# Mutating a nanobody against a bacterial transcriptional regulator

The target is Transcriptional regulatory protein, C terminal, from Eubacteriales, possibly one domain of the full protein.

Target sequence: MRYYKNLSIDESNRTVKKEGQSIHLTAMEYQLFVTLLDHSGRVCSRNLLLSSAWHITTPIQTRTVDVHIAKLRKKLDLGQNDLKTVTRQGYALSG

Starting nanobody, numbered sequentially along the chain: DVQLQASGGGSVQAGGSLRLSCVASQNIDDFFYMGWYRQVPGSQRERVALIIFDYAEYAGSVEGRFTISRDNAKNSIYLQMNNLKPEDSAVYYCRAQDFGSYWGQGTQVTVSS

Folding the sequences together gives this model.
């Protein structure tokens, strides 16, 4: 069981709860969130997120990271102070 | 369980065109990526095209002739194959990847000279 603020993460079942209430994440949303959590407090470049979450090891241009960050912010109620955009560098989950 | 249904194969003369379709049983945005592969008897499957949301990538042997695309509203990807050559003859498979790997049934493409 892992925790981030008012979220609890059960890695065995790939489930997330907010204050005891289940939040449905797709496989991609869950994998992206866990990847960010593993790097908590550090800026994750879009290429690092592609390699760690999507398992794509070549640098590519895609908006899939940006789209899924927006989905996470909405579903997990994470503001800019929680899931930060670091201009021209990537994204960070604040620690 | 993820299911992929490929269709659109057939026989065509060299220089002709075909369009393959693959319909997924779920929203295709939920996969890490999708793609098209092909296999001739006695060989391993080879990747022909890969699509990740708005990014597409191709094997060198088909670049400029084949186009992969997606239609999220129909949970589908497509492979438009133009200027077909006899060496493009193979069974074509669609693939989707998340934590597991999912394959469609093959669809035969036969290009005669």
């Amino acid at each position: 069981m892992r925790y981030y603020k008012n979220l609890s993460i059960d890695e065995s079942n790939r489930t997330v709860k907010k204050e005891g209430q289940s939040i449905h994440l797709t496989a991609m949303e869950y994998q992206l969130f866990v990847t960010l959590l593993d790097h908590s407090g550090r800026v994750c470049s879009r290429n690092l997120l592609l390699s760690s979450a999507w398992h794509i090891t070549t640098p590519i241009q895609t908006r899939t990271v940006d789209v899924h960050i927006a989905k996470l912010r909405k579903k997990l109620d994470l503001g800019q102070n929680d899931l930060k955009t670091v201009t021209r560098q990537g994204y960070a989950l604040s620690g | 369980d993820v299911q992929l249904q490929a269709s659109g194969g057939g026989s065509v003369q060299a220089g002709g065109s075909l369009r393959l379709s693959c319909v997924a049983s779920q929203n295709i945005d939920d996969f890490f990526y999708m793609g098209w592969y092909r296999q001739v008897p006695g060989s391993q499957r080879e990747r022909v095209a890969l699509i990740i949301f708005d990014y597409a990538e191709y094997a060198g042997s088909v670049e400029g002739r084949f186009t992969i695309s997606r239609d999220n509203a129909k949970n589908s990807i497509y492979l438009q194959m133009n200027n077909l050559k006899p060496e493009d003859s193979a069974v074509y498979y669609c693939r989707a990847q998340d934590f597991g790997s999912y394959w469609g049934q093959g669809t035969q493409v036969t290009v005669s000279s």

All structures and outcomes here come from computation, and none has been measured in an experiment.

1. What does Y55G, in the binder's CDR2, do to the starting design? Predicted binding is greatly improved, and this variant becomes the reference. The tyrosine rested against target I60, whereas glycine only grazes I60, Q61 and T62. However, binder Y33 now meets target I56, and binder I52 and E57 both reach I60. Removing the ring, or making the backbone more flexible, probably lets these neighbors settle against the target's loop.

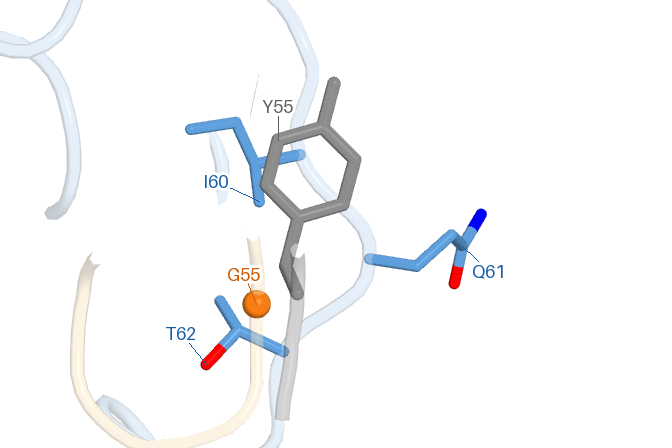
Y55G beside target I60, Q61 and T62, with the old side chain in gray, the new residue in orange and target residues in blue. The close-ups each come from a single predicted structure, whose polar contacts are dashed; the discussion ignores those that don't recur across predictions.

2. How does D54L, also in CDR2, compare with the reference? Predicted binding is essentially unchanged, so the mutation is not kept. The aspartate lay against target T62 and hydrogen-bonded to it and to the backbone of R63. Leucine leans on R63 and uses its own backbone to bond with T62 and T64. Binder F53 gains target H68, while binder I52 loses I60. A negative charge seems dispensable here when other contacts compensate.

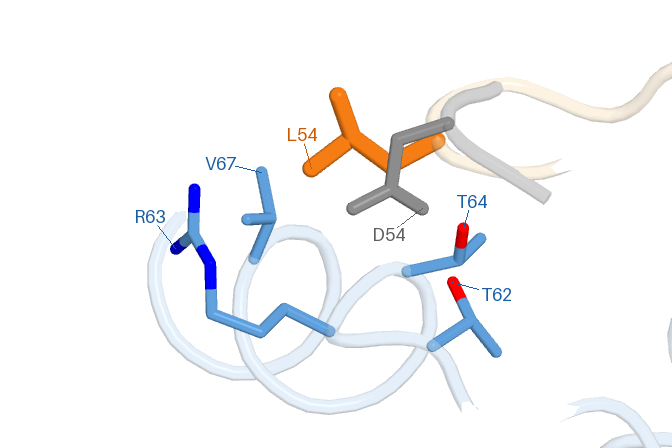
D54L with target T62, R63, T64 and V67.

3. What happens with F99E in the binder's CDR3? It is predicted to be very harmful. The phenylalanine sat against target R14, A27, Y30 and Q31, and glutamate trades that packing for a salt bridge to R14 and a hydrogen bond to Q31. Other contacts shift too: binder F32 loses target M28, and binder F53 leaves T64 and picks up H68 and K71. The polar bonds apparently cannot replace the broad face of a ring.

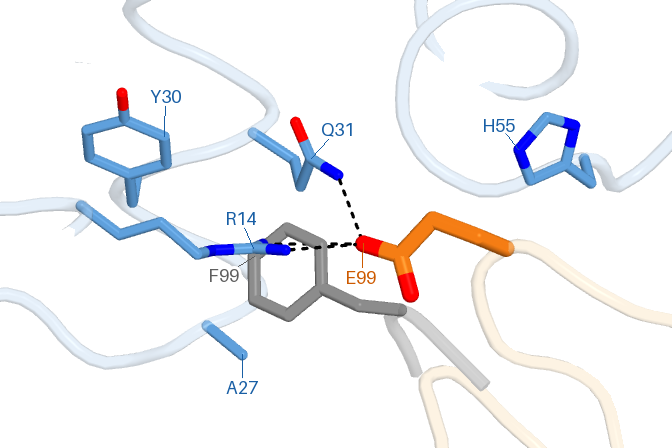
F99E with target R14, A27, Y30, Q31 and H55.

4. How does F99Y fare at the same position? It is predicted to be harmless, with no real gain, and the reference keeps F99. Tyrosine preserves the packing on target R14, A27 and Q31, gives up Y30, and hydrogen-bonds to both the side chain and backbone of Q31. The backbone of binder I52 also bonds to target T62. Keeping the aromatic ring seems to count for more than adding polar bonds.

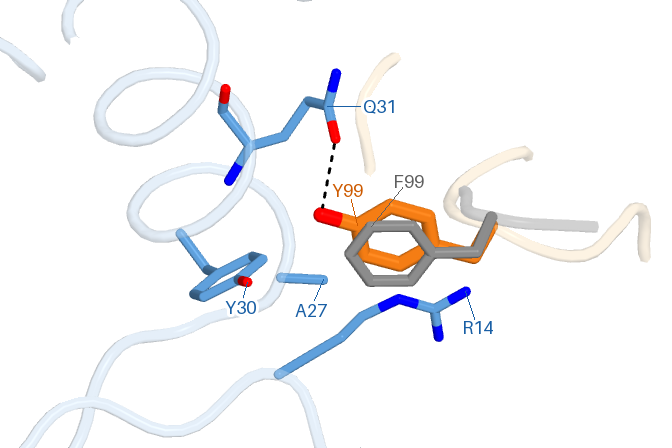
F99Y with target R14, A27, Y30 and Q31.

5. What is the effect of D54S in CDR2? The variant is far inferior by the score. Aspartate engaged target T62 and the R63 backbone, but serine yields no reliable model of the complex, so its contacts are unknown. It may be too short either to make the bonds of aspartate or to pack as leucine does.

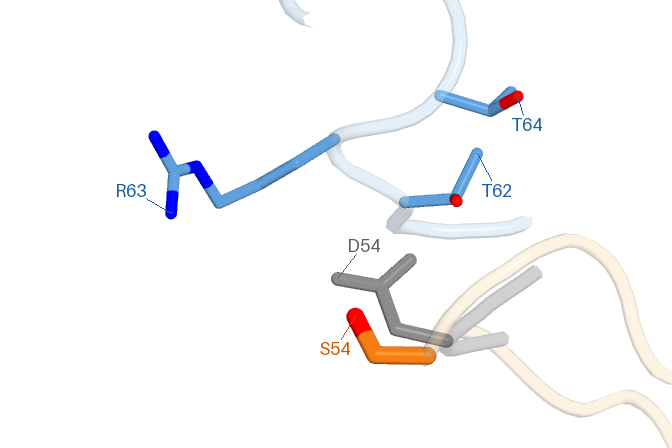
D54S with target T62, R63 and T64.

6. What follows from F32W in the binder's CDR1? Predicted binding is reduced. Phenylalanine fitted among target A27, M28, Q31, W54 and H55. Tryptophan keeps all but A27 and adds a hydrogen bond from its backbone to target W54. Binder D98 now packs against A27, and the binder I52 backbone bonds to T62. Since these additions bring no benefit overall, the larger ring may simply fit the site less well.

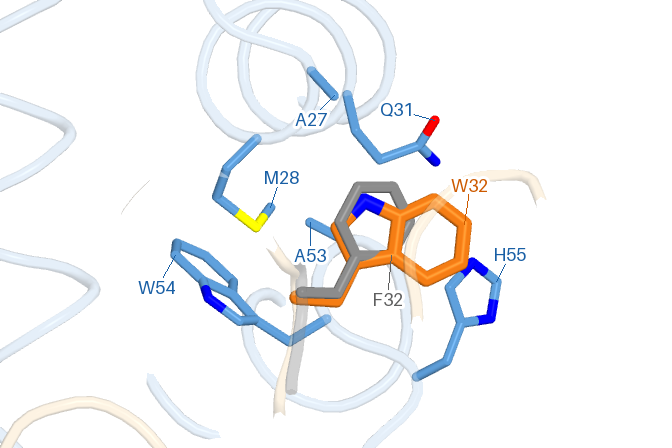
F32W with target A27, M28, Q31, A53, W54 and H55.

7. Where does I52P, in CDR2, leave the design? The mutation is predicted to be severely harmful. Isoleucine made nonpolar contacts with target I56 and I60, and with proline the complex cannot be modelled with confidence. Proline restricts the backbone and lacks an amide hydrogen, so it may distort this part of the binder.

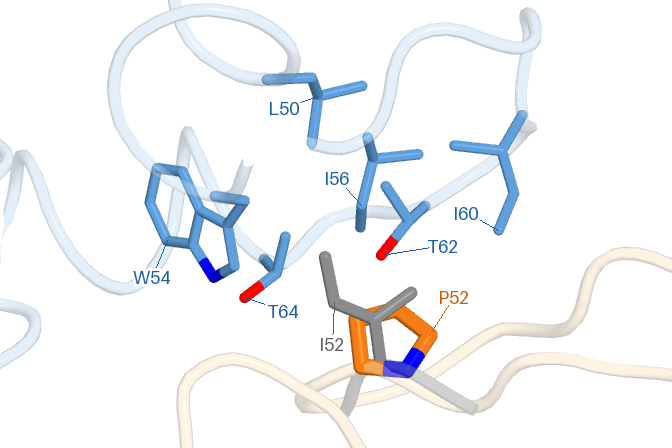
I52P with target L50, W54, I56, I60, T62 and T64.

8. What comes of E57V, further along CDR2? Predicted binding stays about the same, and the reference retains E57. Glutamate and valine both lie against target T58 and I60. This contact appears to need some side-chain surface but no particular charge.

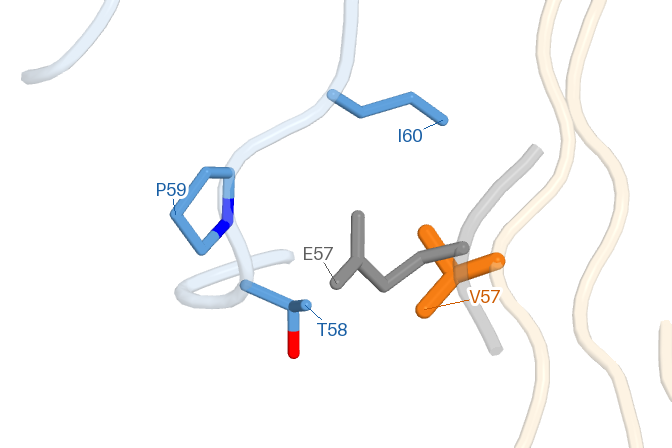
E57V with target T58, P59 and I60.

9. How does the design respond to F32M in CDR1? It is inferior to the reference by the score. Methionine still touches target M28 and Q31 but loses the packing that phenylalanine had with A27, W54 and H55. As with tryptophan, backbone hydrogen bonds appear from binder position 32 to target W54 and from binder I52 to T62. A flexible chain probably covers this site less completely than a flat ring.

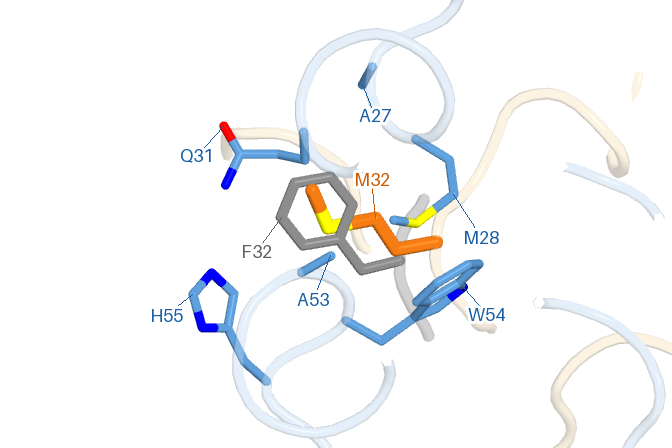
F32M with target A27, M28, Q31, A53, W54 and H55.

10. What does D54H do in CDR2? Predicted binding is sharply reduced. No dependable pose emerges to show what replaces the aspartate's bonds to target T62 and the R63 backbone. Loss of charge is unlikely to be the whole reason, because leucine is tolerated. The rigid ring of histidine may be the wrong shape for this spot.

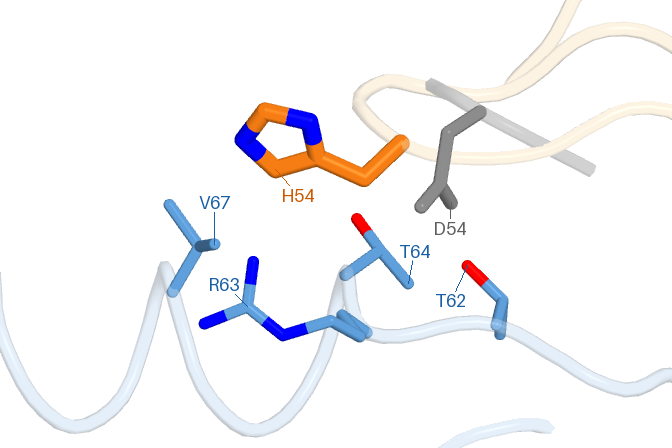
D54H with target T62, R63, T64 and V67.

11. How does F32L in CDR1 compare? This mutation is predicted to be highly harmful. Phenylalanine bridged target A27, M28 and Q31 on one helix to W54 and H55, whereas the leucine variant has no trustworthy placement on the target. Hydrophobicity alone does not seem to be enough at this position.

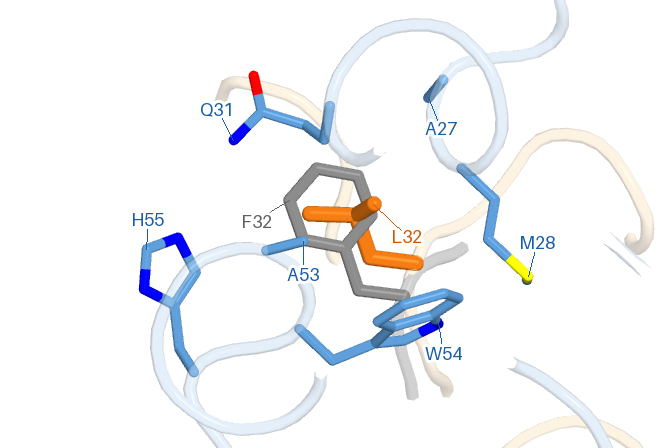
F32L with target A27, M28, Q31, A53, W54 and H55.

12. What is the result of I52V in CDR2? The variant is superior by the score, and the reference now carries Y55G+I52V. Isoleucine touched target I56 and I60. Valine keeps I56, exchanges I60 for T62 and T64, and hydrogen-bonds to T62 through its backbone. Being one carbon smaller may let it sit closer to the threonines. The bond alone is a doubtful explanation, since it also appears in variants that gain nothing.

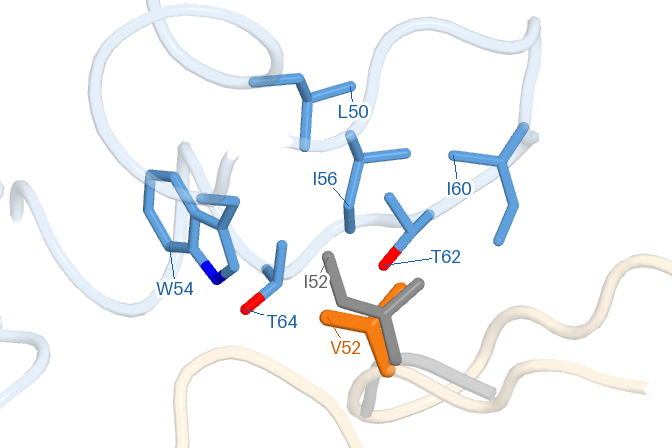
I52V with target L50, W54, I56, I60, T62 and T64.

13. How does F99L in CDR3 perform? Predicted binding is reduced. Leucine holds on to target R14, A27 and Q31 but misses Y30, which phenylalanine reached. Tyrosine also missed Y30 without penalty, so the likelier cause is the loss of a flat aromatic surface, which can lie well against arginine and glutamine side chains.

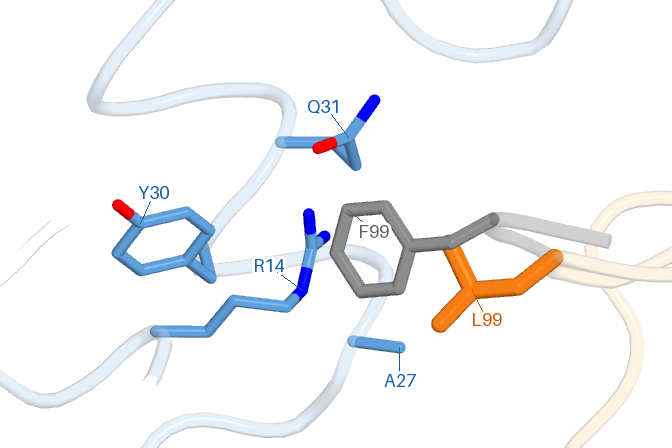
F99L with target R14, A27, Y30 and Q31.

14. What happens to the design with F32I in CDR1? By the score it is far inferior. Isoleucine touches target M28 and W54 but gives up the phenylalanine's contacts with A27, Q31 and H55. Binder Y33 also loses target I56 and binder V52 loses its packing on T62, although binder E57 gains T58. A short, branched side chain seems to fill the site poorly and unsettle neighboring contacts.

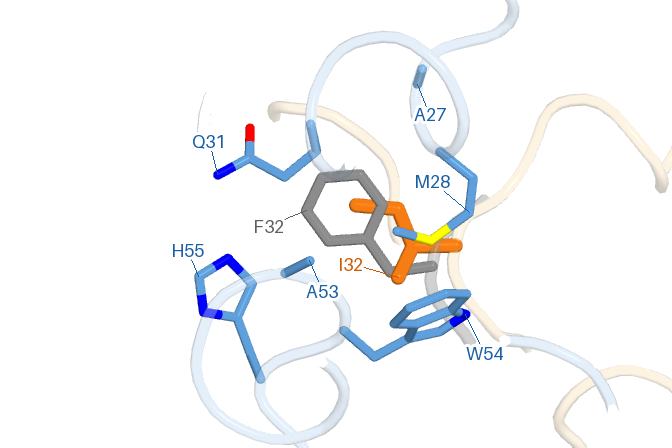
F32I with target A27, M28, Q31, A53, W54 and H55.

15. What effect does D54E have in CDR2? It is predicted to be harmless but no more than that, so binder D54 stays. Glutamate reproduces the aspartate's packing on target T62 and R63 and its hydrogen bonds to T62 and the R63 backbone, and adds a salt bridge to R63. The extra bridge may be offset by the cost of desolvating charges and ordering a longer side chain.

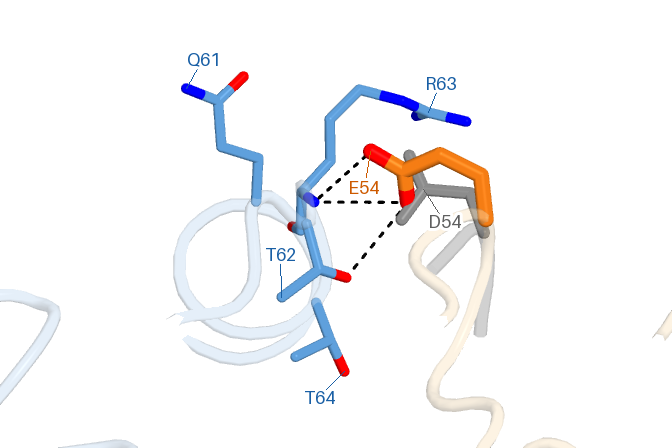
D54E with target Q61, T62, R63 and T64.

16. How does Q97L in the binder's CDR3 turn out? It is predicted to be helpful, and the reference becomes Y55G+I52V+Q97L. Glutamine had no lasting contact with the target, whereas leucine rests against target H55. Binder L50 also comes to touch target I56. The leucine plausibly extends the nonpolar surface that meets this stretch of the target's loop.

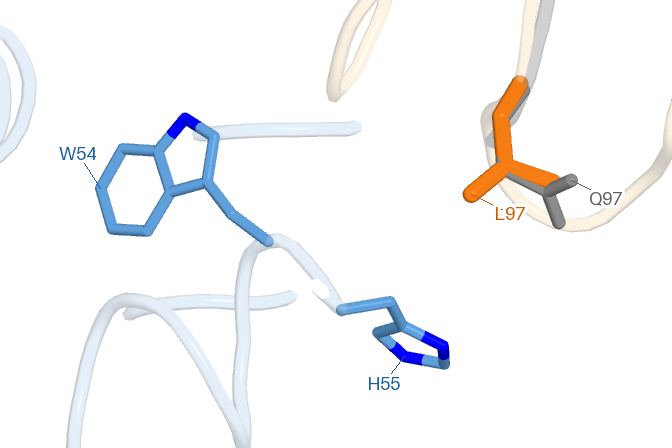
Q97L with target W54 and H55.

17. What does F99G do in CDR3? Predicted binding is greatly reduced. Glycine has no side chain to offer target R14, A27, Y30 and Q31, where the phenylalanine sat, and the predicted complex is too uncertain to interpret. The result fits the view that this ring anchors the binder, though added loop flexibility could also contribute.

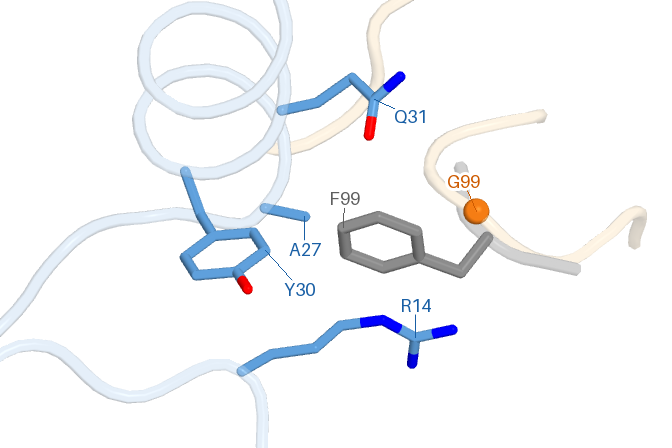
F99G laid onto the earlier design's pose, with target R14, A27, Y30 and Q31.

18. What comes of D98S in CDR3? Predicted binding is improved, and the mutation joins the reference. Aspartate and serine alike only brush target A27, and the backbone hydrogen bond from binder V52 to target T62 disappears. The contacts do not account for this gain.

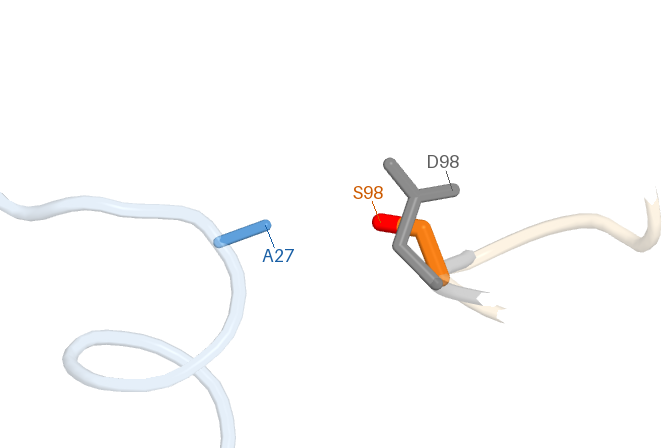
D98S with target A27.

The best design overall carries I52V+Y55G+Q97L+D98S. It is far superior to the starting nanobody by the score, and its interface is predicted with confidence.

Final sequence: DVQLQASGGGSVQAGGSLRLSCVASQNIDDFFYMGWYRQVPGSQRERVALIVFDGAEYAGSVEGRFTISRDNAKNSIYLQMNNLKPEDSAVYYCRALSFGSYWGQGTQVTVSS

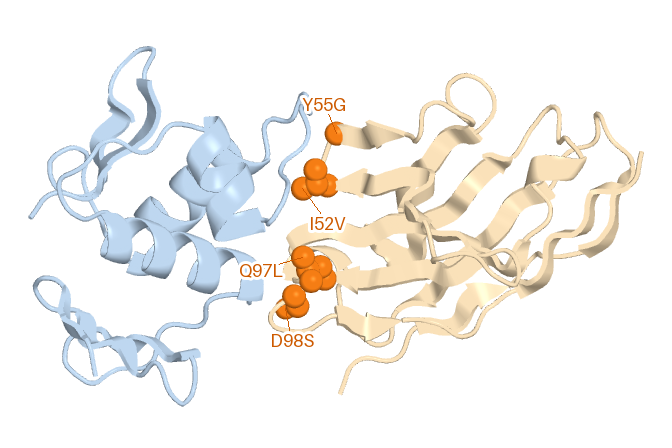
The whole final complex, with the target in pale blue, the binder in pale orange and side chains that differ from the start as orange spheres.

Against this target, the predictions favor two aromatic anchors. Binder F32 lies among target A27, M28, Q31, W54 and H55, and phenylalanine outperforms every replacement tried. Binder F99 covers target R14, A27, Y30 and Q31, and only tyrosine matches it among the substitutes.

Along the target's loop, the predictions favor compact and nonpolar residues: valine at binder position 52 against I56, T62 and T64, glycine at 55 to make room, and leucine at 97 against H55. Binder position 54, facing T62 and R63, accepts aspartate, glutamate or leucine, and position 57 accepts glutamate or valine. Serine is preferred to aspartate at 98, for unclear reasons. Binder D30 on target T26, Y33 and L50 on I56, and F53 on R63, T64 and V67 complete the interface but remain untested.

The predictions argue against replacing the binder's F32, removing the ring at 99, placing proline at 52, or putting serine or histidine at 54. Extra hydrogen bonds and salt bridges do not reliably help, and at this site a close fit of shape appears to matter more.